Scientist: The surface our nanobody covers is a patch of helices and loops on a DUF4272 domain-containing protein, mixing aromatic, polar and charged side chains.

The target sequence is: MTEEQKIKVREFNNQIIADKNYRFNSWLPVLEDPNMRSLDEIKGRMSVMNALINISFEAPITFIRKWIEKHDLTSHLSNWENEILLKDNDELSDYEINSLRWYLEGLWALMWATKTVPNLDETEWCGENMATFLPDLEENETNEKISQLKELRTDDEVYNMLDLYYRFHWYCVDERIKGVEAKINEGIVYERRKALEWLINKDSDWDDIEMGT

The starting nanobody is: QVQLVESGGGLVQAGGSLRLSCAASGLTGGILSMAWFRRAPGKEREFVAAISVFLRITYYADSVKGRFTISRDHAKNTVSLQMNSLRPEDTAVYYCAALAPGDFRSPRAEESYDYWGQGTRVTVSA

Predicted starting complex, target first:
């Protein structure tokens, strides 16, 4: 993308934020060029995130680990997730369980990127119909629902959405620092931004995504 | 405002069946889980069953597993509890509850739930 194109995206998104009566910082930089992950990497990440979320819903870790291994998905796990899979369920902290539960919102962003769902409305939680698009591990379904996905949004579409969520995130952080609750949920914004940051930079590590504002 | 309205309670003989229903309205903030709890005469309210709204995951108290089935009809925004092989010990007021999205809270714990219905009475005669 040219510098001019990046500036136009920033101006467009700042106007969206202003129209919603959120605050924005006009000094926030433009994002770096997209360097998108492959569809295959994204599908693999979606698959392991869906499986791991089940642990936060009391699924046995042993079952989830075996499901991931059976479908040849182990290469898509982060280092932290590999450590989780070595534990027993009763060894998980509330923090670890909560972190996996929040994967719902990151997964929702990846579902948007693969055109599985049409939008990422920042005022709404992930959709209640989410499970209909995902393997049901309780019923021991295969990974077919994710593995059959064929579509990915363009570099420009992902860049625009990440730029918007970066600026939403700044707004959430600024309100929190001022001791006020923002009009949108910081957790939703954070988790969707993190997934989009990972998606747009194929060299990034899920455990080490830069989330500065 | 979120409102939960239970229906389907009544009197039934042991070994019989009932289907409870809970209609939810006013859900502008979304729902993570819906559940059934019950209070028997002289006892504390106890967990019966729950269902995740975002994932198709169900939870059951040991005392009802295999006899009760929780299900959700997304189109009608309702949750149901099919109660089979009823026993006199199942006699209670049954409450529908809903848990809003956010940080982790156990779907089995009474204190996790943000919204409650008024309850519907189930009486199982010997």
């Amino acid at each position: 993308m040219t510098e001019e194109q990046k500036i136009k995206v920033r101006e467009f998104n700042n106007q969206i934020i202003a129209d919603k009566n959120y605050r924005f910082n006009s000094w926030l930089p433009v994002l770096e060029d997209p360097n998108m992950r492959s569809l295959d990497e994204i599908k693999g990440r979606m698959s392991v995130m869906n499986a791991l979320i089940n642990i936060s819903f009391e699924a046995p870790i042993t079952f989830i680990r075996k499901w991931i291994e059976k479908h040849d998905l182990t290469s898509h796990l982060s280092n932290w997730e590999n450590e989780i899979l070595l534990k027993d369920n009763d060894e998980l902290s509330d923090y670890e369980i909560n972190s996996l539960r929040w994967y719902l919102e990151g997964l929702w962003a990846l579902m948007w990127a693969t055109k599985t769902v049409p939008n990422l409305d920042e005022t709404e939680w992930c959709g209640e119909n989410m499970a209909t698009f995902l393997p049901d591990l309780e019923e021991n379904e295969t990974n077919e629902k994710i593995s059959q996905l064929k579509e990915l949004r363009t570099d420009d579409e992902v860049y625009n959405m990440l730029d918007l969520y970066y600026r939403f995130h700044w707004y959430c952080v600024d309100e929190r620092i001022k001791g006020v609750e923002a009009k949108i949920n910081e957790g939703i914004v954070y988790e969707r931004r993190k997934a989009l940051e990972w998606l747009i930079n194929k060299d990034s590590d899920w455990d080490d995504i830069e989330m500065g504002t | 405002q979120v409102q939960l309205v239970e229906s389907g309670g009544g009197l039934v003989q042991a070994g019989g069946s009932l289907r409870l229903s809970c209609a939810a309205s006013g859900l502008t903030g979304g729902i993570l889980s819906m559940a059934w709890f019950r209070r028997a005469p002289g006892k504390e309210r106890e967990f019966v069953a729950a269902i995740s709204v975002f994932l198709r995951i169900t939870y059951y108290a040991d005392s009802v597993k295999g006899r009760f089935t929780i299900s959700r009809d997304h189109a009608k925004n309702t949750v149901s509890l099919q109660m089979n092989s009823l026993r006199p010990e199942d006699t209670a007021v049954y409450y529908c509850a809903a848990l809003a999205p956010g940080d982790f809270r156990s779907p089995r714990a009474e204190e996790s739930y943000d919204y409650w219905g008024q309850g519907t009475r189930v009486t199982v005669s010997a």

Colleague: Numbering runs sequentially along each chain, with no antibody scheme. Every structure and binding outcome here is computed, and nothing is measured.

Scientist: What happens with G30Y and L32I in CDR1?

Colleague: The pair is predicted to impair binding. Originally, binder G30 has no steady contact and L32 only grazes target R101. The candidate has no reliable pose, so its contacts offer no explanation. The starting design remains our baseline.

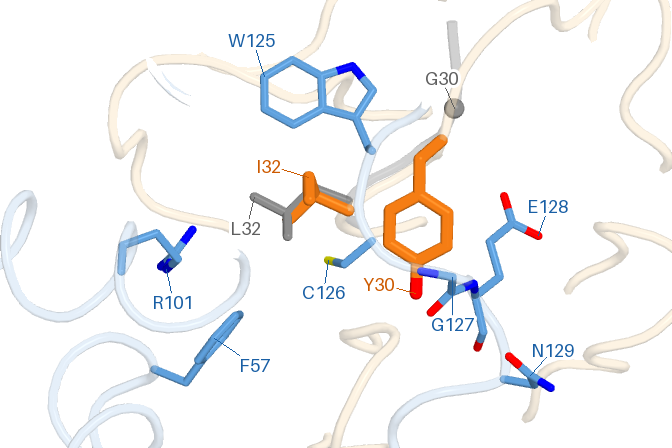
G30Y and L32I laid onto the earlier pose near target R101 and W125, with old side chains gray, new ones orange and target residues blue. The close-ups each come from a single predicted structure, whose polar contacts are dashed; some don't hold up in repeat predictions, and the text doesn't count them.

Scientist: And S52F in CDR2 with F104L in CDR3?

Colleague: These are also predicted to impair binding. In the baseline, S52 rests against target F57, and F104 against target I97, N98 and R101. The candidate cannot be placed confidently. Crowding at 52 or a smaller surface at 104 could be responsible.

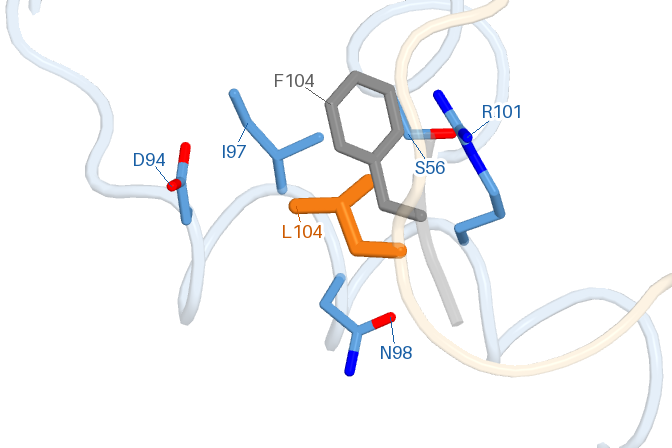
F104L beside target I97, N98 and R101.

Scientist: What about P101F and F104S, both in CDR3?

Colleague: Together they are predicted to improve binding, and become the baseline. Proline touches only target W125, whereas phenylalanine also reaches W102 and L104, a hydrophobic cluster suited to an aromatic ring. Serine sits against target D94, I97 and N98. Binder R105 and S106 gain hydrogen bonds to target R101 and E58, respectively, while binder G29 and D103 lose theirs to target W125 and W102. Neither mutation can take sole credit.

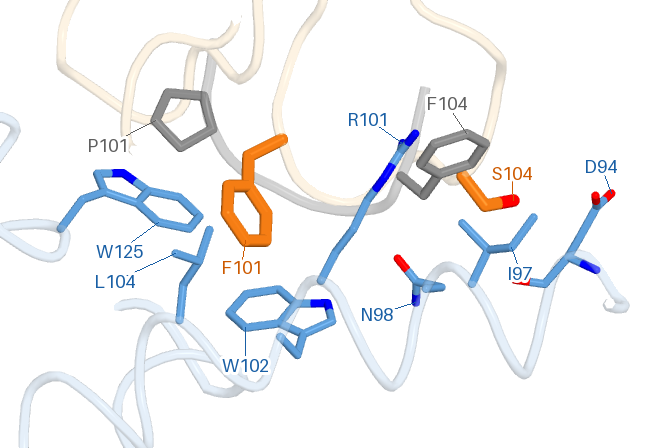
P101F and F104S with target D94, N98, W102, L104 and W125.

Scientist: How do R56H in CDR2 and R105W in CDR3 fare?

Colleague: This candidate is predicted to impair binding. Histidine only brushes target A131, which arginine lies against. Tryptophan meets target F57, E58 and R101, but the backbone hydrogen bond to R101 disappears, as does binder S106's bond to target E58. The bulky ring may displace the loop.

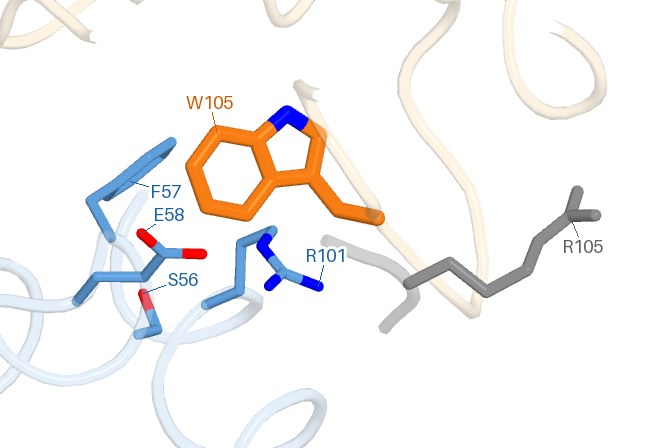
R105W near target F57, E58 and R101.

Scientist: What does F101I do alone?

Colleague: It is predicted to impair binding severely. Phenylalanine's fit against target W102, L104 and W125 gives way to an uncertain pose. Isoleucine is hydrophobic too, so the site probably needs the ring's flat shape or reach.

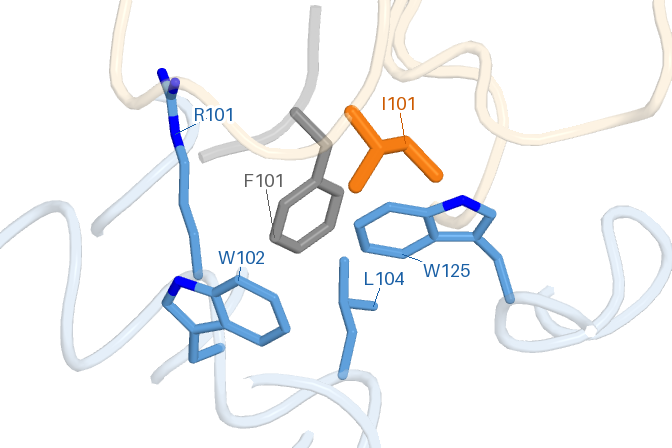
F101I beside target W102, L104 and W125.

Scientist: And F101Y together with T28Y in CDR1?

Colleague: That combination is predicted to impair binding greatly. Binder T28 only skims target W125, while F101 engages the hydrophobic cluster. No dependable pose emerges afterward, and this pair cannot tell us which mutation matters.

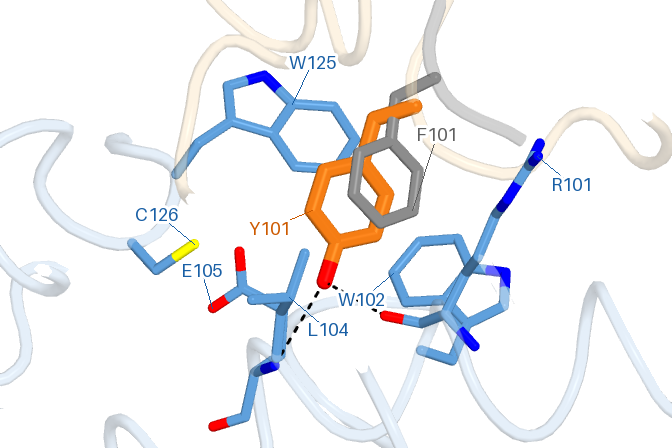
F101Y among target W102, L104, E105 and W125.

Scientist: Suppose two glycines change, with G29Y in CDR1 and G102Y in CDR3?

Colleague: The mutations are predicted to impair binding. Both glycines make scant contact. Both tyrosines reach target W125, and Y102 also meets target R101, W102 and L104 and hydrogen-bonds to E105. However, binder F101 loses target W102 and L104, suggesting that the new ring competes with its neighbour for the same surface.

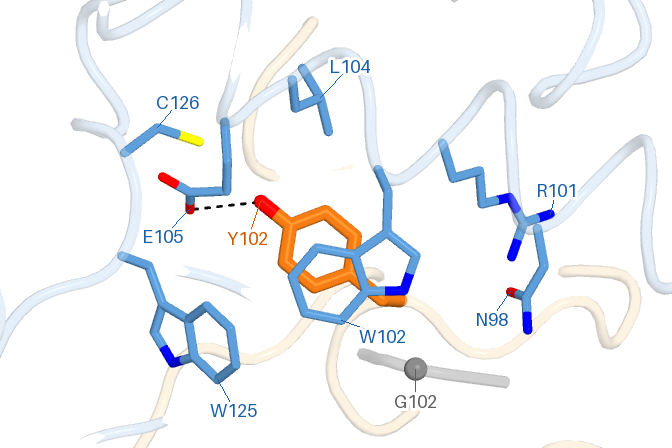
G102Y with target W102, L104, E105 and W125.

Scientist: What comes of I57V in CDR2 and S106V in CDR3?

Colleague: They are predicted to impair binding sharply. In the baseline, I57 contacts target N54 and F57, and S106 hydrogen-bonds to target E58. Valine shortens the first side chain and removes the second's hydroxyl. Either might matter, but the candidate's placement is too uncertain to say.

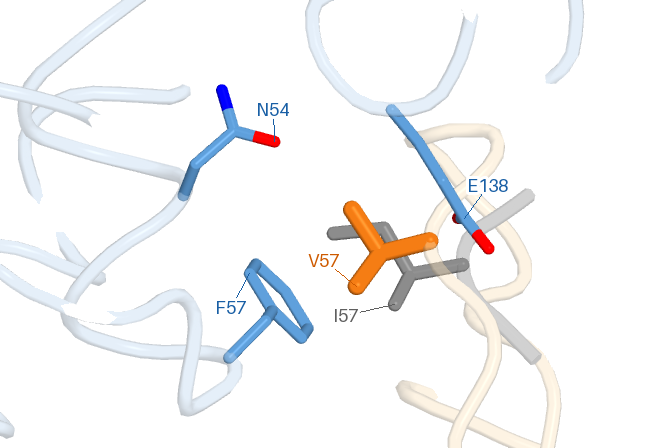
I57V near target N54, F57 and E138.

Scientist: How about F101Y by itself?

Colleague: Even alone, it is predicted to impair binding severely, leaving no trustworthy pose. Only a hydroxyl is added, so the site formed by target W102, L104 and W125 seems to lack room or a suitable partner for it.

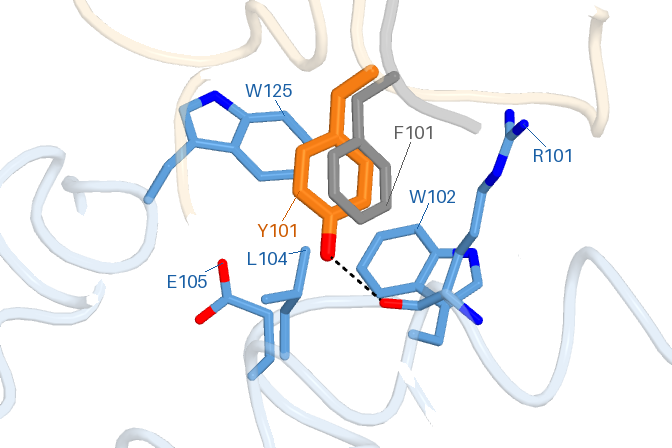
F101Y alone beside target W102, L104 and W125.

Scientist: And F54W with I57N, both in CDR2?

Colleague: This pair is predicted to impair binding heavily. Binder F54 lies along target L104, C126, G127, E128 and M130, and I57 against target N54 and F57. Tryptophan may be too large or asparagine too polar, though there is no reliable new pose to check.

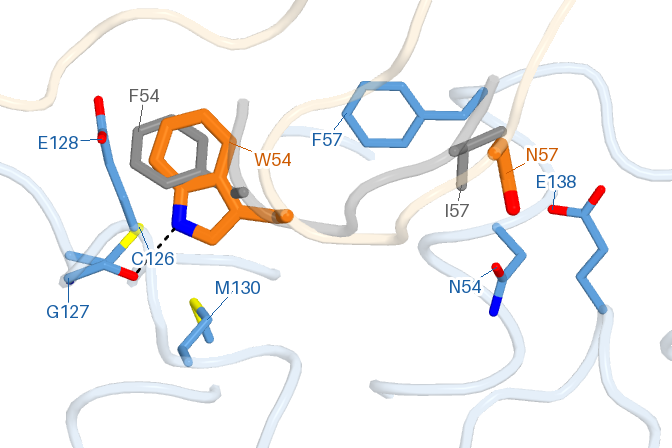
F54W and I57N with target N54, F57, C126, E128 and M130.

Scientist: What does R105G do in CDR3?

Colleague: It is predicted to improve binding greatly and joins the baseline. Glycine keeps the backbone hydrogen bond to target R101. Removing a positive side chain beside that arginine may ease repulsion, or glycine may let the loop settle. Binder P107 now touches target E58, and binder R56 bonds to target E128's backbone, although binder I57 and Y59 lose contact with target F57 and E58, respectively.

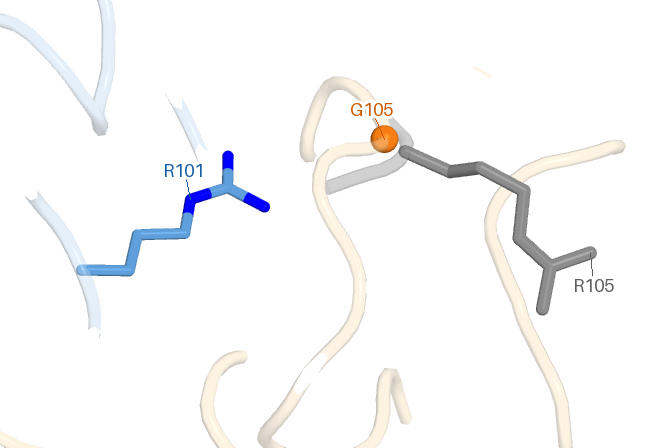
R105G beside target R101.

Scientist: From there, what about L55I in CDR2 and S104D in CDR3?

Colleague: They are predicted to impair binding strongly. Isoleucine keeps leucine's partners, target I53, N54 and F57. Aspartate loses serine's contacts with target D94 and I97 and just grazes N98, while binder D103 loses its backbone bond to target R101. Repulsion from D94 is plausible, but L55I could contribute.

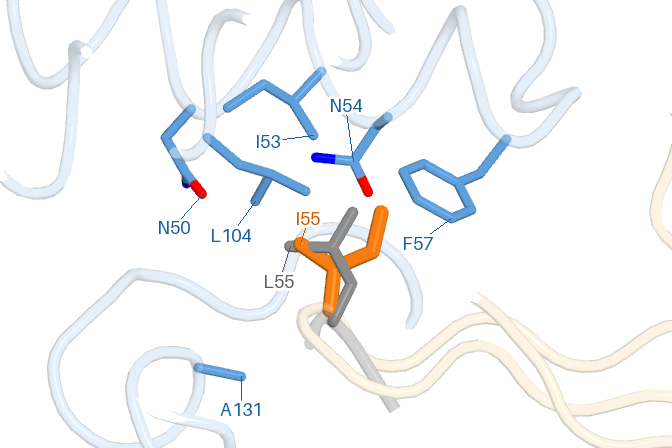
L55I among target I53, N54 and F57.

Scientist: And G30K in CDR1 with L55W?

Colleague: This candidate is predicted to impair binding by a wide margin. Lysine leans on target W125, which glycine hardly reaches. Tryptophan adds target N50, L104, A131 and L134 to leucine's partners and hydrogen-bonds to N54. Yet binder F54 loses target L104 and M130, so a large ring may again be displacing its neighbour.

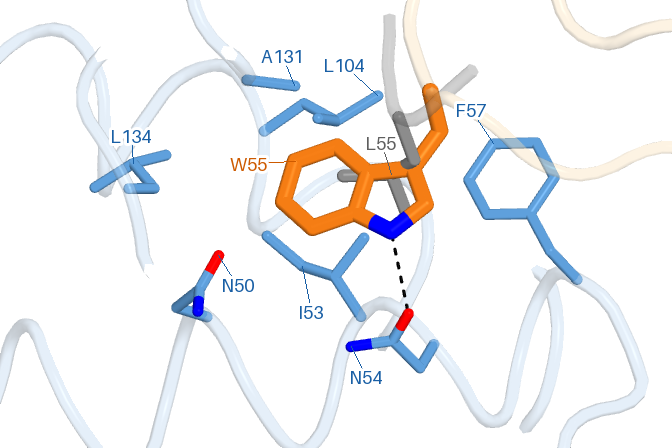
L55W with target N54, F57, L104 and L134.

Scientist: How do F54Y in CDR2 and D103N in CDR3 compare?

Colleague: They are predicted to improve binding, and both carry forward. Tyrosine retains phenylalanine's contacts and adds a hydrogen bond to target C126's backbone, plausibly through its hydroxyl. Asparagine removes a charge while keeping the backbone bond to target R101. Binder L32 and I57 gain contact with target R101 and E138, respectively, though binder R56 loses its bond to target E128. The two contributions cannot be separated.

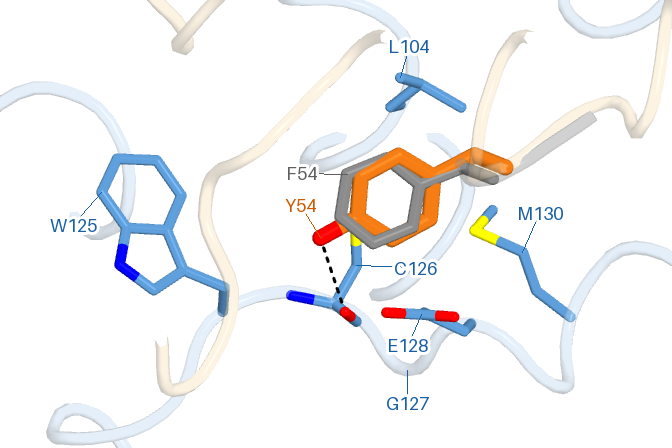
F54Y beside target L104, C126, E128 and M130.

Scientist: What about G102T and N103Y in CDR3?

Colleague: Together they are predicted to impair binding severely. Threonine, like glycine, makes little contact. Tyrosine meets target W102, and its backbone bonds to target N98 instead of R101. Binder S104 also loses its hold on target D94, suggesting that the loop shifts.

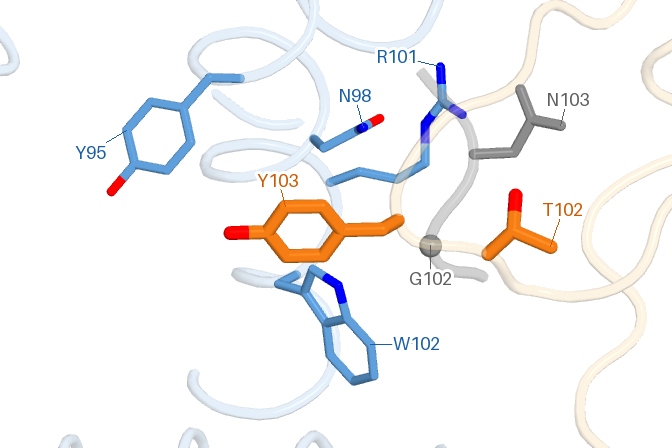
G102T and N103Y near target N98, R101 and W102.

Scientist: And N103W with S106H in the same loop?

Colleague: These are predicted to impair binding greatly. Tryptophan keeps the backbone bond to target R101 without adding contacts. Histidine loses serine's hydrogen bond to target E58, and binder Y54 loses its bond to target C126. The added bulk may disturb both loops.

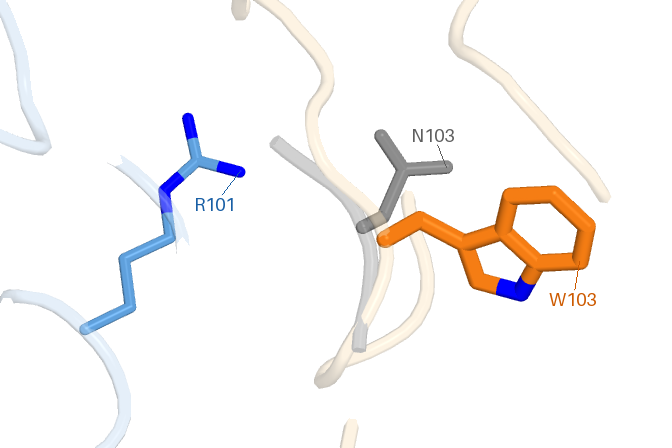
N103W beside target R101.

Scientist: Which design comes out best overall?

Colleague: The one carrying F54Y, P101F, D103N, F104S and R105G. This set is predicted to improve binding greatly over the start, with a confidently modelled interface.

Its sequence is: QVQLVESGGGLVQAGGSLRLSCAASGLTGGILSMAWFRRAPGKEREFVAAISVYLRITYYADSVKGRFTISRDHAKNTVSLQMNSLRPEDTAVYYCAALAFGNSGSPRAEESYDYWGQGTRVTVSA

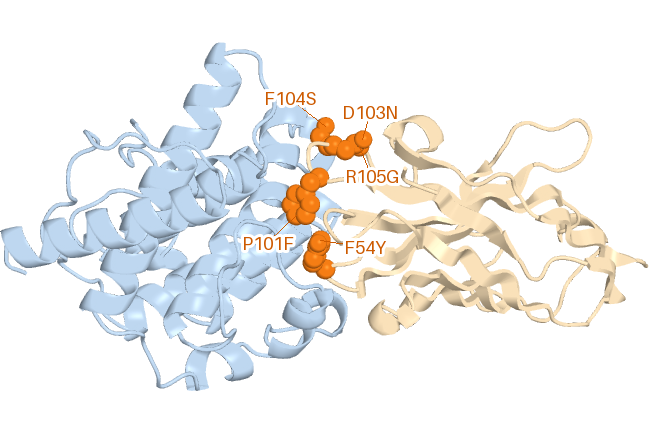
The final complex, with the target pale blue, the binder pale orange and mutated side chains as orange spheres.

Scientist: So what does this target want from a binder?

Colleague: The predictions favor two aromatic anchors. Binder position 101 wants phenylalanine against target W102, L104 and W125, with neither isoleucine nor tyrosine substituting. Position 54 suits tyrosine along the target loop from C126 to E128, with binder L55 covering target I53, N54 and F57. A hydroxyl seems welcome where it finds a partner.

They also favor small CDR3 residues: serine at 104 by target D94, glycine at 105 with its backbone bonded to target R101, and serine at 106 by target E58. Of these, only glycine's benefit is isolated. The paired mutations caution against negative charge near target D94 and bulky additions beside the anchors, where new contacts can cost existing ones.